# Recognizing a mixed polar and nonpolar site on a B3 domain

A surface that mixes polar and nonpolar groups poses a problem of compensation: a binder must cover the hydrocarbon while replacing the hydrogen bonds that polar groups lose along with their water. This site, on a TF-B3 domain-containing protein from Malvaceae, combined serines, exposed backbone and charged side chains with leucines and a tryptophan.

Target sequence: MENSGARNKKIKAEHDDINDPWCIKKKLCQSDISGGLSRLLLGSDCVESHILPFWNDDQIAKIKEGLPVTVLDCNTMTEHEMVFKKWNNGANVLMKNWVNDFVKRRELKLGDEIGLFWDNHCSIFKFAVLDQAAS

Starting minibinder, 91 residues: MREKLKEILITLASEIKERGGKYKVAKENGLTELAEKIKKAALNGEEVDAKEFVKKVKKMFKEEGEKIDKSFKEELDAIADEYEEAKKEEQ

Modelled complex:
């Protein structure tokens, strides 16, 4: 609903979404590719700025034990069921099926850049591979 | 036990070497040597104190007066905690 001709108070963050909806961007680290870890680590600043403000008290209460979420891969138009969890040490992860449904299925590699955002209208995460690292 | 723990330690060593290599601390040789020590322990099937290694990395940054990027710090902490969780599961 952001109009290009209007300048209002809180539109700056939503304006950034209009030009580039991938507000969370990550170049995949070795830990994100590791089959033994099987999770995508999300930076605390990204989660606090781009995810938590959209979630209600019930959703936030569940992140310590694991909040079930749907992740739409926008490149393949496939939905994947995962879990968003905040560990006791404060780390934020997307887990359950990360390796099988993304790393293996999409052949993700160290240095690939992925994008992620929470679509509050659809109540899902949306995912894309934004840039592939050189082999 | 051995394969998962080994993979996590190799991951930790790789993160220290690859992401840490862009900092002044890496040019002082201490950081690269630490990464190689972790990798060697992993390849030998040795258990380590991963949190202690991460503390050493942070101490090197502090002693050089160099700021460690928050995302890098968070990755190191996460990997160390994941290693400790994996050790519990192997018991």
């Amino acid at each position: 609903m952001e109009n290009s001709g209007a300048r209002n108070k809180k539109i700056k963050a939503e304006h950034d979404d209009i030009n580039d909806p991938w507000c969370i961007k990550k170049k995949l680290c070795q830990s994100d590719i590791s089959g033994g870890l099987s999770r995508l680590l999300l930076g605390s600043d990204c989660v606090e700025s781009h995810i938590l403000p959209f979630w209600n008290d019930d959703q936030i209460a569940k992140i310590k034990e694991g909040l079930p979420v749907t992740v739409l891969d926008c490149n393949t138009m496939t939905e994947h069921e995962m879990v968003f969890k905040k560990w006791n040490n404060g780390a934020n992860v997307l887990m359950k099926n990360w390796v099988n449904d993304f790393v293996k299925r999409r052949e993700l590699k160290l240095g690939d850049e992925i994008g992620l955002f929470w679509d509050n209208h659809c109540s899902i995460f949306k995912f894309a591979v934004l840039d592939q690292a050189a082999s | 036990m051995r394969e998962k723990l080994k993979e996590i330690l190799i991951t930790l060593a790789s993160e220290i070497k690859e992401r840490g290599g862009k900092y002044k601390v890496a040019k002082e040789n201490g950081l690269t040597e630490l990464a190689e020590k972790i990798k060697k322990a992993a390849l030998n099937g040795e258990e380590v104190d991963a949190k202690e290694f991460v503390k050493k990395v942070k101490k090197m940054f502090k002693e050089e007066g160099e700021k460690i990027d928050k995302s890098f710090k968070e990755e190191l902490d996460a990997i160390a905690d994941e290693y400790e969780e994996a050790k519990k599961e192997e018991q």

All structures and binding outcomes here were computed, not measured.

The binder presented two helices. Helix 1 lay along the target's loop region from Gln30 to Leu37, while helix 5 crossed the target's Arg39, Leu41 and Trp87 and reached Ser44 and Asp45. A script chose the substitutions, all in the binder, and each design was compared with its parent, the best design up to that point.

## 1. Lys4→Glu and Glu75→Val

Incorporating Lys4→Glu and Glu75→Val was predicted to reduce affinity sharply. Lys4 had only grazed the target's Gly36, whereas Glu75 had formed salt bridges with the target's Lys26 and Arg39 and a hydrogen bond to Ser31. Valine can make neither kind of interaction, a plausible cause, although no reliable complex emerged to inspect.

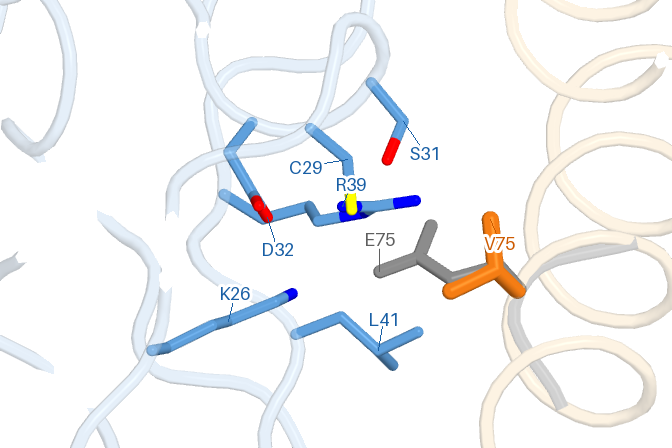
Glu75→Val laid onto the parent's pose near target Lys26, Ser31 and Arg39, with the old side chain gray, the new one orange and target residues blue. Here and below, any dashes link polar atoms that lie close in one sampled model; a bond that most other predictions lack is treated as absent in the text.

## 2. Glu18→Phe, Glu75→Met and Asp81→Asn

The binder with Glu18→Phe, Glu75→Met and Asp81→Asn fell far short of the parent in predicted binding. Its placement was uncertain. Methionine might preserve Glu75's packing on the target's Cys29 and Leu41, but not its charge. Asp81 had hydrogen-bonded to the target's Asn89, and Glu18 had lacked a steady partner.

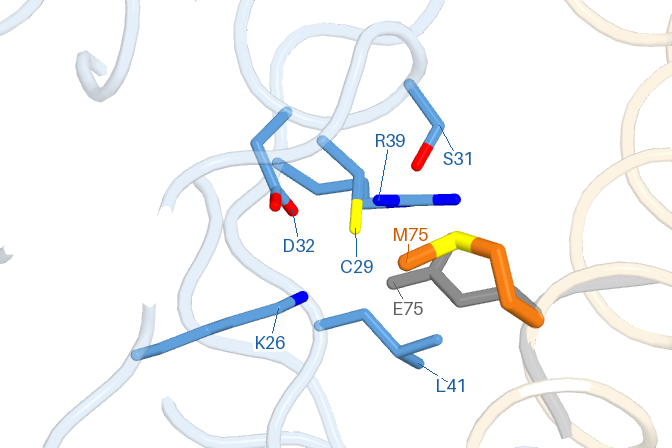
Glu75→Met laid onto the parent's pose, with target Cys29, Arg39 and Leu41.

## 3. Glu7→Ala, Lys70→Ala and Glu74→Ala

With Glu7→Ala, Lys70→Ala and Glu74→Ala applied, predicted binding was reduced. Glu7 had hydrogen-bonded to the target's Ser34 and the backbone of Gly35 and Gly36. Lys70 had paired with the target's Asp45, and Glu74 had bonded to Ser44's side chain and backbone. The alanines kept glancing contacts at most, suggesting that these polar links mattered collectively.

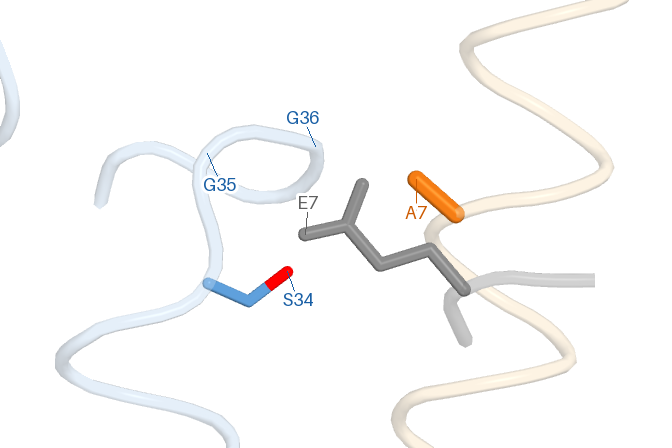
Glu7→Ala beside target Ser34, Gly35 and Gly36.

## 4. Glu7→Asp and Glu74→Lys

Relative to the parent, Glu7→Asp with Glu74→Lys was computed to be much worse. No dependable pose was found. Aspartate keeps the charge at position 7 but may not reach the target's glycine loop, while lysine cannot accept hydrogen bonds from the target's Ser44.

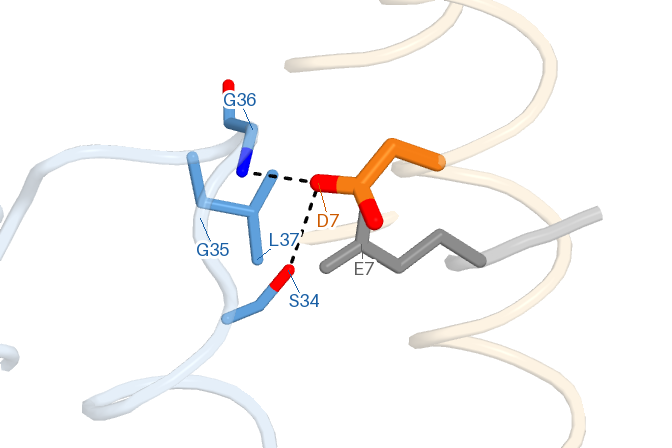
Glu7→Asp beside target Ser34, Gly35, Gly36 and Leu37.

## 5. Lys4→His and Glu18→Asp

The predicted outcome for Lys4→His and Glu18→Asp was roughly a wash. His4 packed on the target's Gly36 and hydrogen-bonded to its backbone, and Asp18 bonded to the target's Gln30. However, Glu7 lost its bond to the target's Ser34, and Glu15 its bond to the Ser31 backbone. Gains and losses may have cancelled, and the starting design remained the parent.

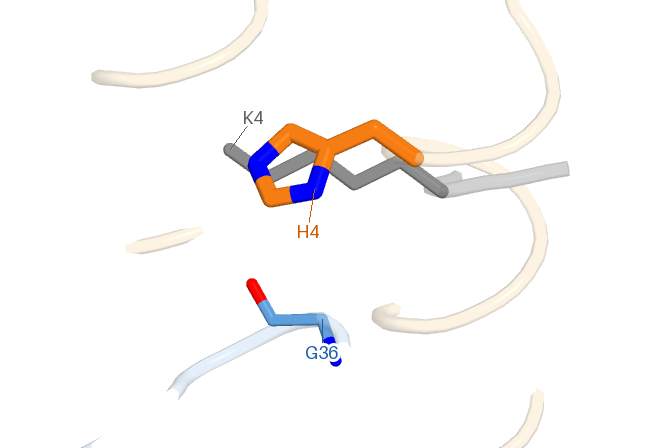
Lys4→His beside target Gly36.

## 6. Glu74→Phe and Glu75→Pro

When Glu74→Phe and Glu75→Pro were introduced, the computed verdict was severe impairment. The binder could not be placed with confidence. Both carboxylates were gone, one from beside the target's Ser44 and one from beside Lys26 and Arg39. Proline, lacking a backbone NH, may also have distorted helix 5.

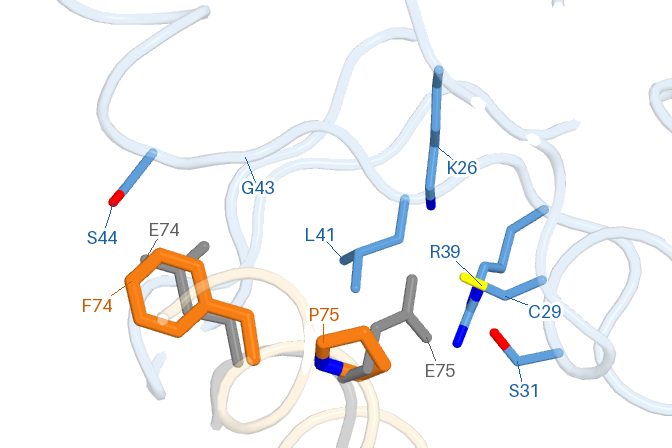
Glu75→Pro and Glu74→Phe laid onto the parent's pose, with target Lys26, Arg39, Leu41 and Ser44.

## 7. Lys4→Glu, Glu18→Ser and Glu75→Ser

Incorporating Lys4→Glu, Glu18→Ser and Glu75→Ser lowered predicted affinity greatly. The pose was again unresolved. Positions 4 and 18 had made little contact, which pointed tentatively to position 75: serine is polar, but neutral and probably too short to span the target's Cys29, Ser31 and Leu41.

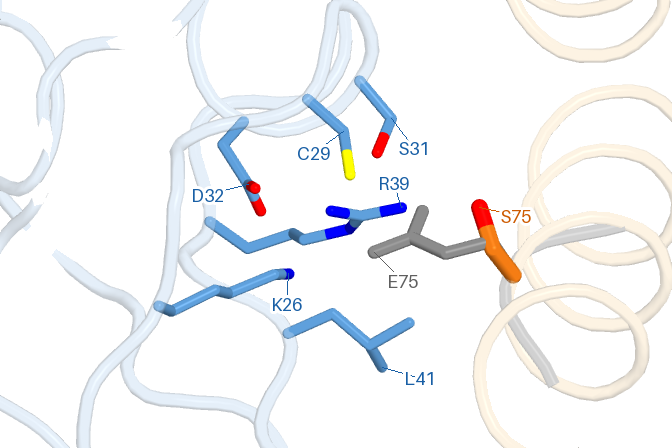
Glu75→Ser laid onto the parent's pose, with target Cys29, Ser31 and Leu41.

## 8. Ser14→Glu and Asp81→Ser

The binder with Ser14→Glu and Asp81→Ser was predicted to outbind the parent. Glu14 packed on the target's Gln30, as serine had, and Ser81 kept the hydrogen bond to the target's Asn89 with less packing. Glu15 lost its bond to the target's Ser31 backbone. These contacts did not explain the gain. Both substitutions were carried forward.

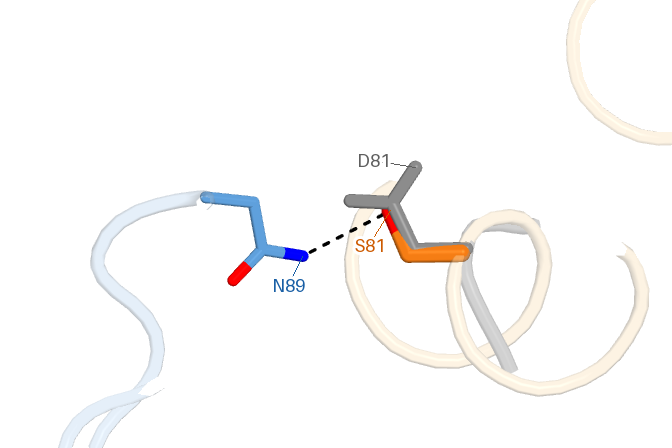
Asp81→Ser beside target Asn89.

## 9. Glu74→Tyr and Glu82→Asp

With Glu74→Tyr and Glu82→Asp applied, modelled binding was much weaker. Tyr74 gave up the target's Ser44, packing instead on Leu41, Leu42 and Gly43 and bonding to the backbone of Leu42 and Asn92. Asp82 retained glutamate's salt bridge to the target's Arg39 and packing on Leu37 and Trp87, but Glu75 lost its Arg39 bridge. The ring's new contacts apparently could not compensate for what was lost.

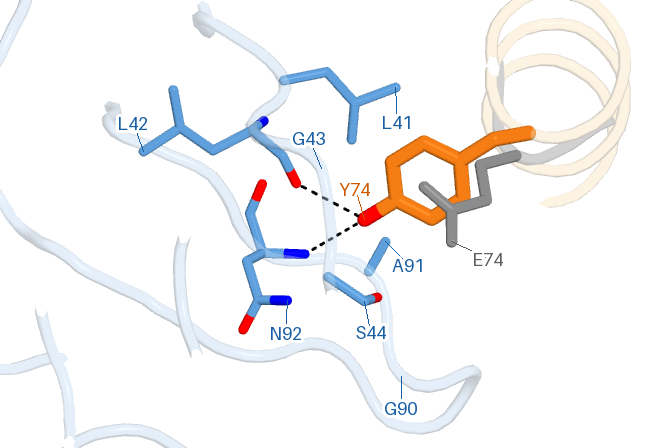
Glu74→Tyr with target Leu41, Leu42, Gly43, Ser44 and Asn92.

## 10. Glu7→Asp, Lys70→Met and Glu75→Gln

Against the parent, Glu7→Asp, Lys70→Met and Glu75→Gln came out far worse in the prediction. Asp7 merely brushed the target's Ser34 and Gly36, consistent with insufficient reach. Met70 lost the target's Asp45, and Gln75 kept only packing on the target's Leu41. Chemically modest changes had together removed polar links from both helices.

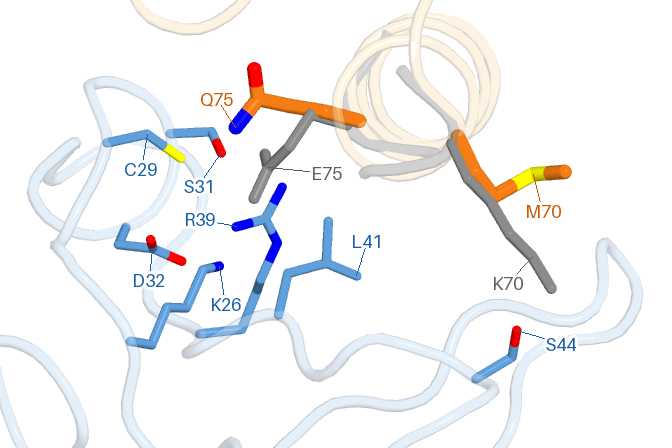
Glu75→Gln and Lys70→Met with target Lys26, Ser31, Arg39, Leu41 and Ser44.

## 11. Glu7→Met, Glu15→Met and Glu82→Ile

The expected outcome for Glu7→Met, Glu15→Met and Glu82→Ile was a large loss. No credible arrangement was obtained. Nonpolar side chains had replaced the partners of the target's glycine loop, Gln30 backbone and Arg39, presumably leaving those groups poorly satisfied.

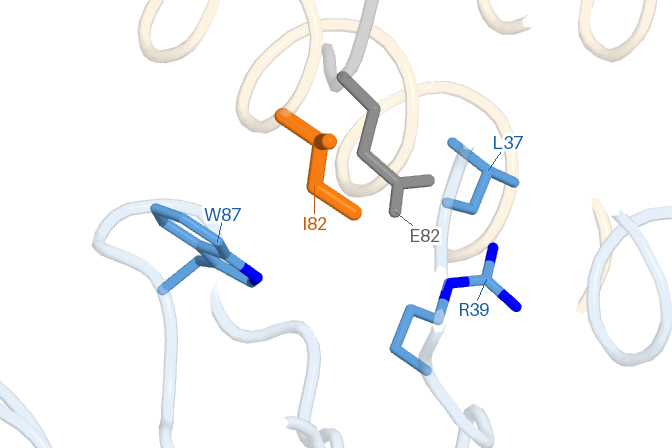
Glu82→Ile with target Leu37, Arg39 and Trp87.

## 12. Glu14→Gln and Glu82→Leu

When Glu14→Gln and Glu82→Leu were introduced, the predicted verdict was strong impairment. Gln14 still packed on the target's Gln30, and Leu82 on the target's Leu37 and Trp87, but the salt bridge from position 82 to Arg39 disappeared. Packing alone seemed insufficient there, although the loss of charge at position 14 may have contributed.

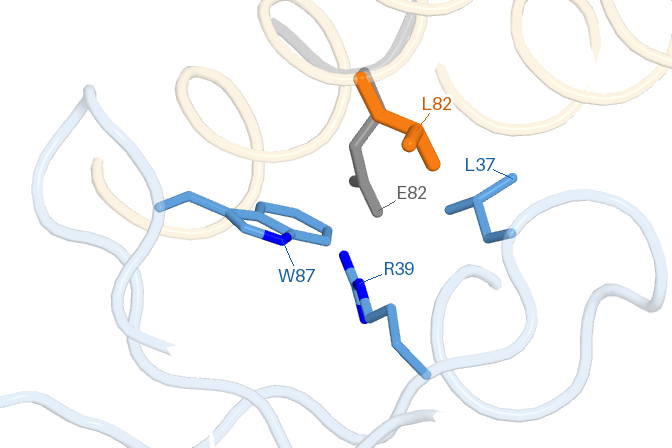
Glu82→Leu with target Leu37, Arg39 and Trp87.

## 13. Glu15→Val and Glu82→Lys

Incorporating Glu15→Val and Glu82→Lys was computed to cut affinity steeply. The model offered no trustworthy pose. Lysine would bring a positive charge toward the target's Arg39, likely turning attraction into repulsion, and valine could not reproduce Glu15's hydrogen bond to the target's Gln30 backbone.

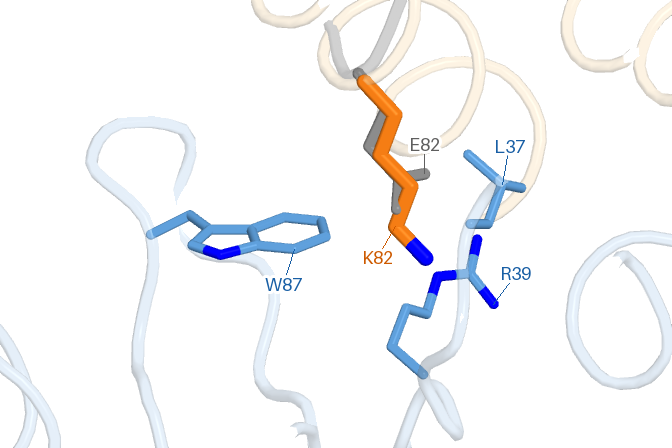
Glu82→Lys laid onto the parent's pose, with target Leu37, Arg39 and Trp87.

## 14. Glu15→Asp and Glu18→Thr

The binder with Glu15→Asp and Glu18→Thr surpassed the parent in predicted binding. Asp15 lost the backbone hydrogen bond and only skimmed the target's Cys29 and Gln30, while Thr18, like its predecessor, grazed the target's Leu110. Glu75 even lost both salt bridges, so those were apparently dispensable here. The contacts left the gain unexplained. This design became the parent.

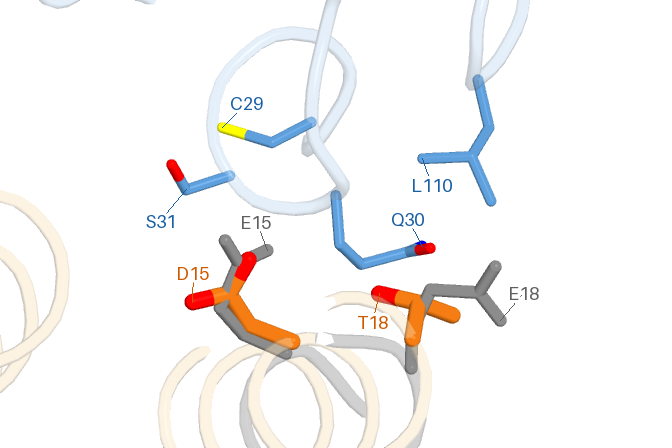
Glu15→Asp and Glu18→Thr with target Cys29, Gln30, Ser31 and Leu110.

## 15. Glu7→Val and Asp15→Leu

With Glu7→Val and Asp15→Leu applied, expected binding was greatly reduced. Leu15 packed on the target's Cys29, and Glu75 regained its bridges to the target's Lys26 and Arg39. Val7, however, made none of glutamate's hydrogen bonds to the target's Ser34, Gly35 and Gly36, which probably outweighed those additions.

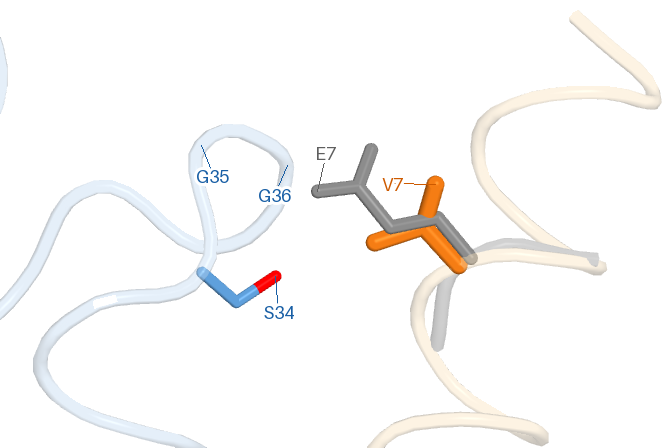
Glu7→Val beside target Ser34, Gly35 and Gly36.

## 16. Asp49→Leu and Glu82→Tyr

Compared with the parent, Asp49→Leu with Glu82→Tyr was modelled as far worse. Binder loop position 49 had no steady target contact in either form. Tyr82 covered the target's Leu37 and Trp87 but lacked the Arg39 salt bridge, the likelier cause, though an indirect effect of the loop was not excluded.

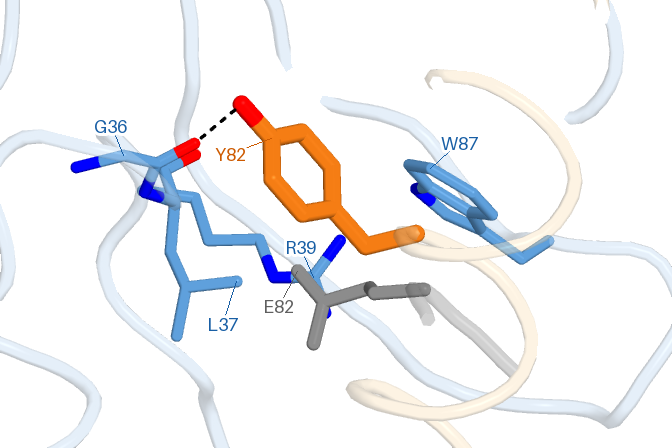
Glu82→Tyr with target Leu37, Arg39 and Trp87.

## 17. Glu7→Lys, Glu74→Asp and Glu75→Asp

The computed outcome for Glu7→Lys, Glu74→Asp and Glu75→Asp was a heavy loss. Lys7 rested on the target's Gly36 without hydrogen bonding, and Asp74 no longer reached the target's Ser44. Asp75 kept the target's Ser31 and Leu41 but lost Cys29. On helix 5, side-chain length appeared to matter even with charge preserved, although Lys7 confounded the comparison.

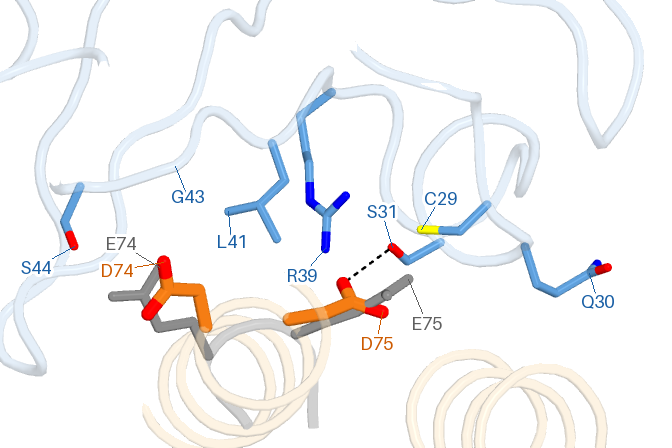
Glu75→Asp and Glu74→Asp with target Cys29, Ser31, Leu41 and Ser44.

## 18. Ile8→Leu and Ser81→Ile

When Ile8→Leu and Ser81→Ile were introduced, the modelled verdict was major impairment. Leu8 still packed on the target's Leu37. Ile81 traded the hydrogen bond to the target's Asn89 for packing, and Thr11 lost a bond to the target's Ser34. These small changes scarcely accounted for so large an effect; altered shape may have contributed.

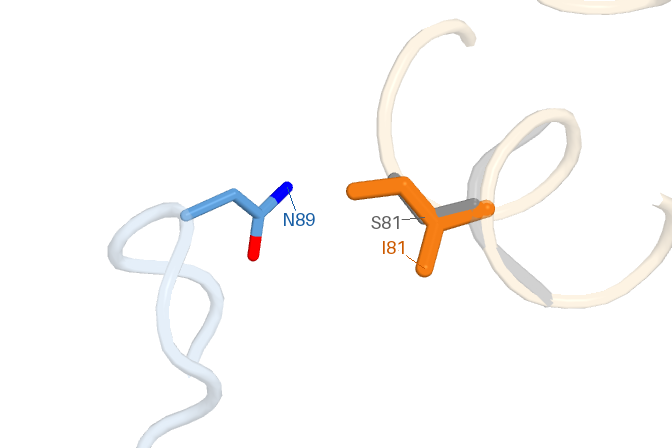
Ser81→Ile beside target Asn89.

## 19. Thr11→Ser, Met60→Leu and Ala78→Val

Incorporating Thr11→Ser, Met60→Leu and Ala78→Val was predicted to boost affinity. Where Ala78 had touched only the target's Leu41, valine also reached Trp87 and Ala91. Ser11 stayed on the target's Gln30 and Ser31, Leu60 made no steady target contact, and Asp15 gained a bond to the Gln30 backbone. The hydrogen bonds from positions 11 and 81 to the target's Ser34 and Asn89 lapsed. Fuller nonpolar packing was a plausible explanation, though valine was not tested alone. All three substitutions were retained.

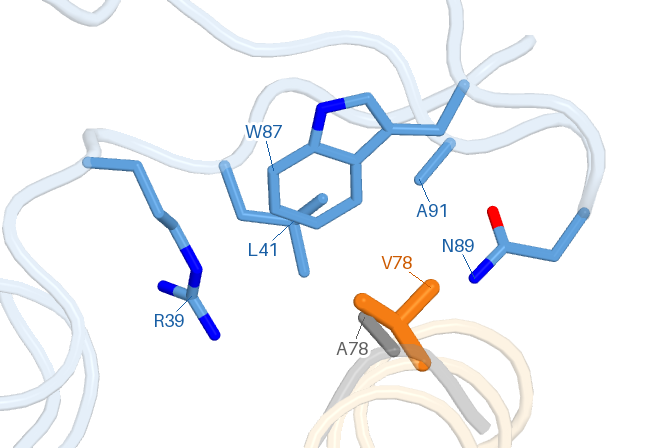
Ala78→Val with target Leu41, Trp87 and Ala91.

## The resulting binder

Design 19 was the best overall, with a confidently modelled interface and far better predicted binding than the start. It carried Thr11→Ser, Ser14→Glu, Glu15→Asp, Glu18→Thr, Met60→Leu, Ala78→Val and Asp81→Ser.

Final sequence: MREKLKEILISLAEDIKTRGGKYKVAKENGLTELAEKIKKAALNGEEVDAKEFVKKVKKLFKEEGEKIDKSFKEELDVIASEYEEAKKEEQ

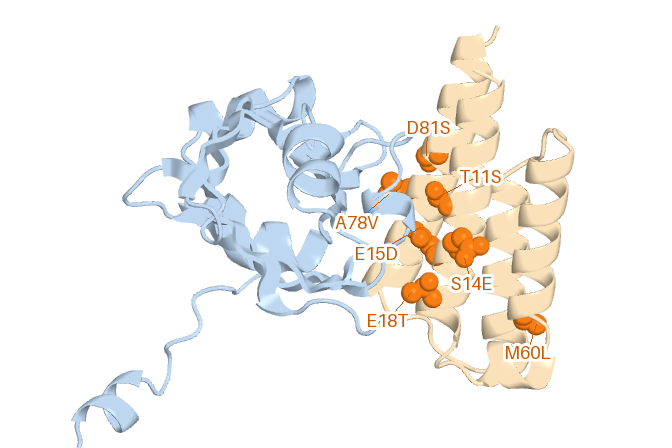
The final complex, with the target pale blue, the binder pale orange and side chains that differ from the start as orange spheres.

## What the target wants from a binder

The predictions favored glutamate at binder position 7, bonding to the target's Ser34–Gly36 loop; at 74, bonding to Ser44; and at 82, pairing with Arg39 while packing on Leu37 and Trp87. Glu75 was also favored, although it ended with only packing on the target's Leu41. Every design that replaced one of these fared worse, always with other substitutions present.

Between them, the favored arrangement placed compact nonpolar side chains: Ile8 on the target's Leu37, Val78 on Leu41, Trp87 and Ala91, and Ile79 on Ser31. Polar Ser11, Glu14 and Asp15 lined the target's Gln30 region, while Lys70 paired with the target's Asp45.

The predictions argued against shortening, neutralizing or reversing the charge of the four glutamates, trading their polar links for hydrophobic bulk, or placing proline within helix 5. They favored keeping those long acidic side chains and filling the nonpolar space beside them modestly.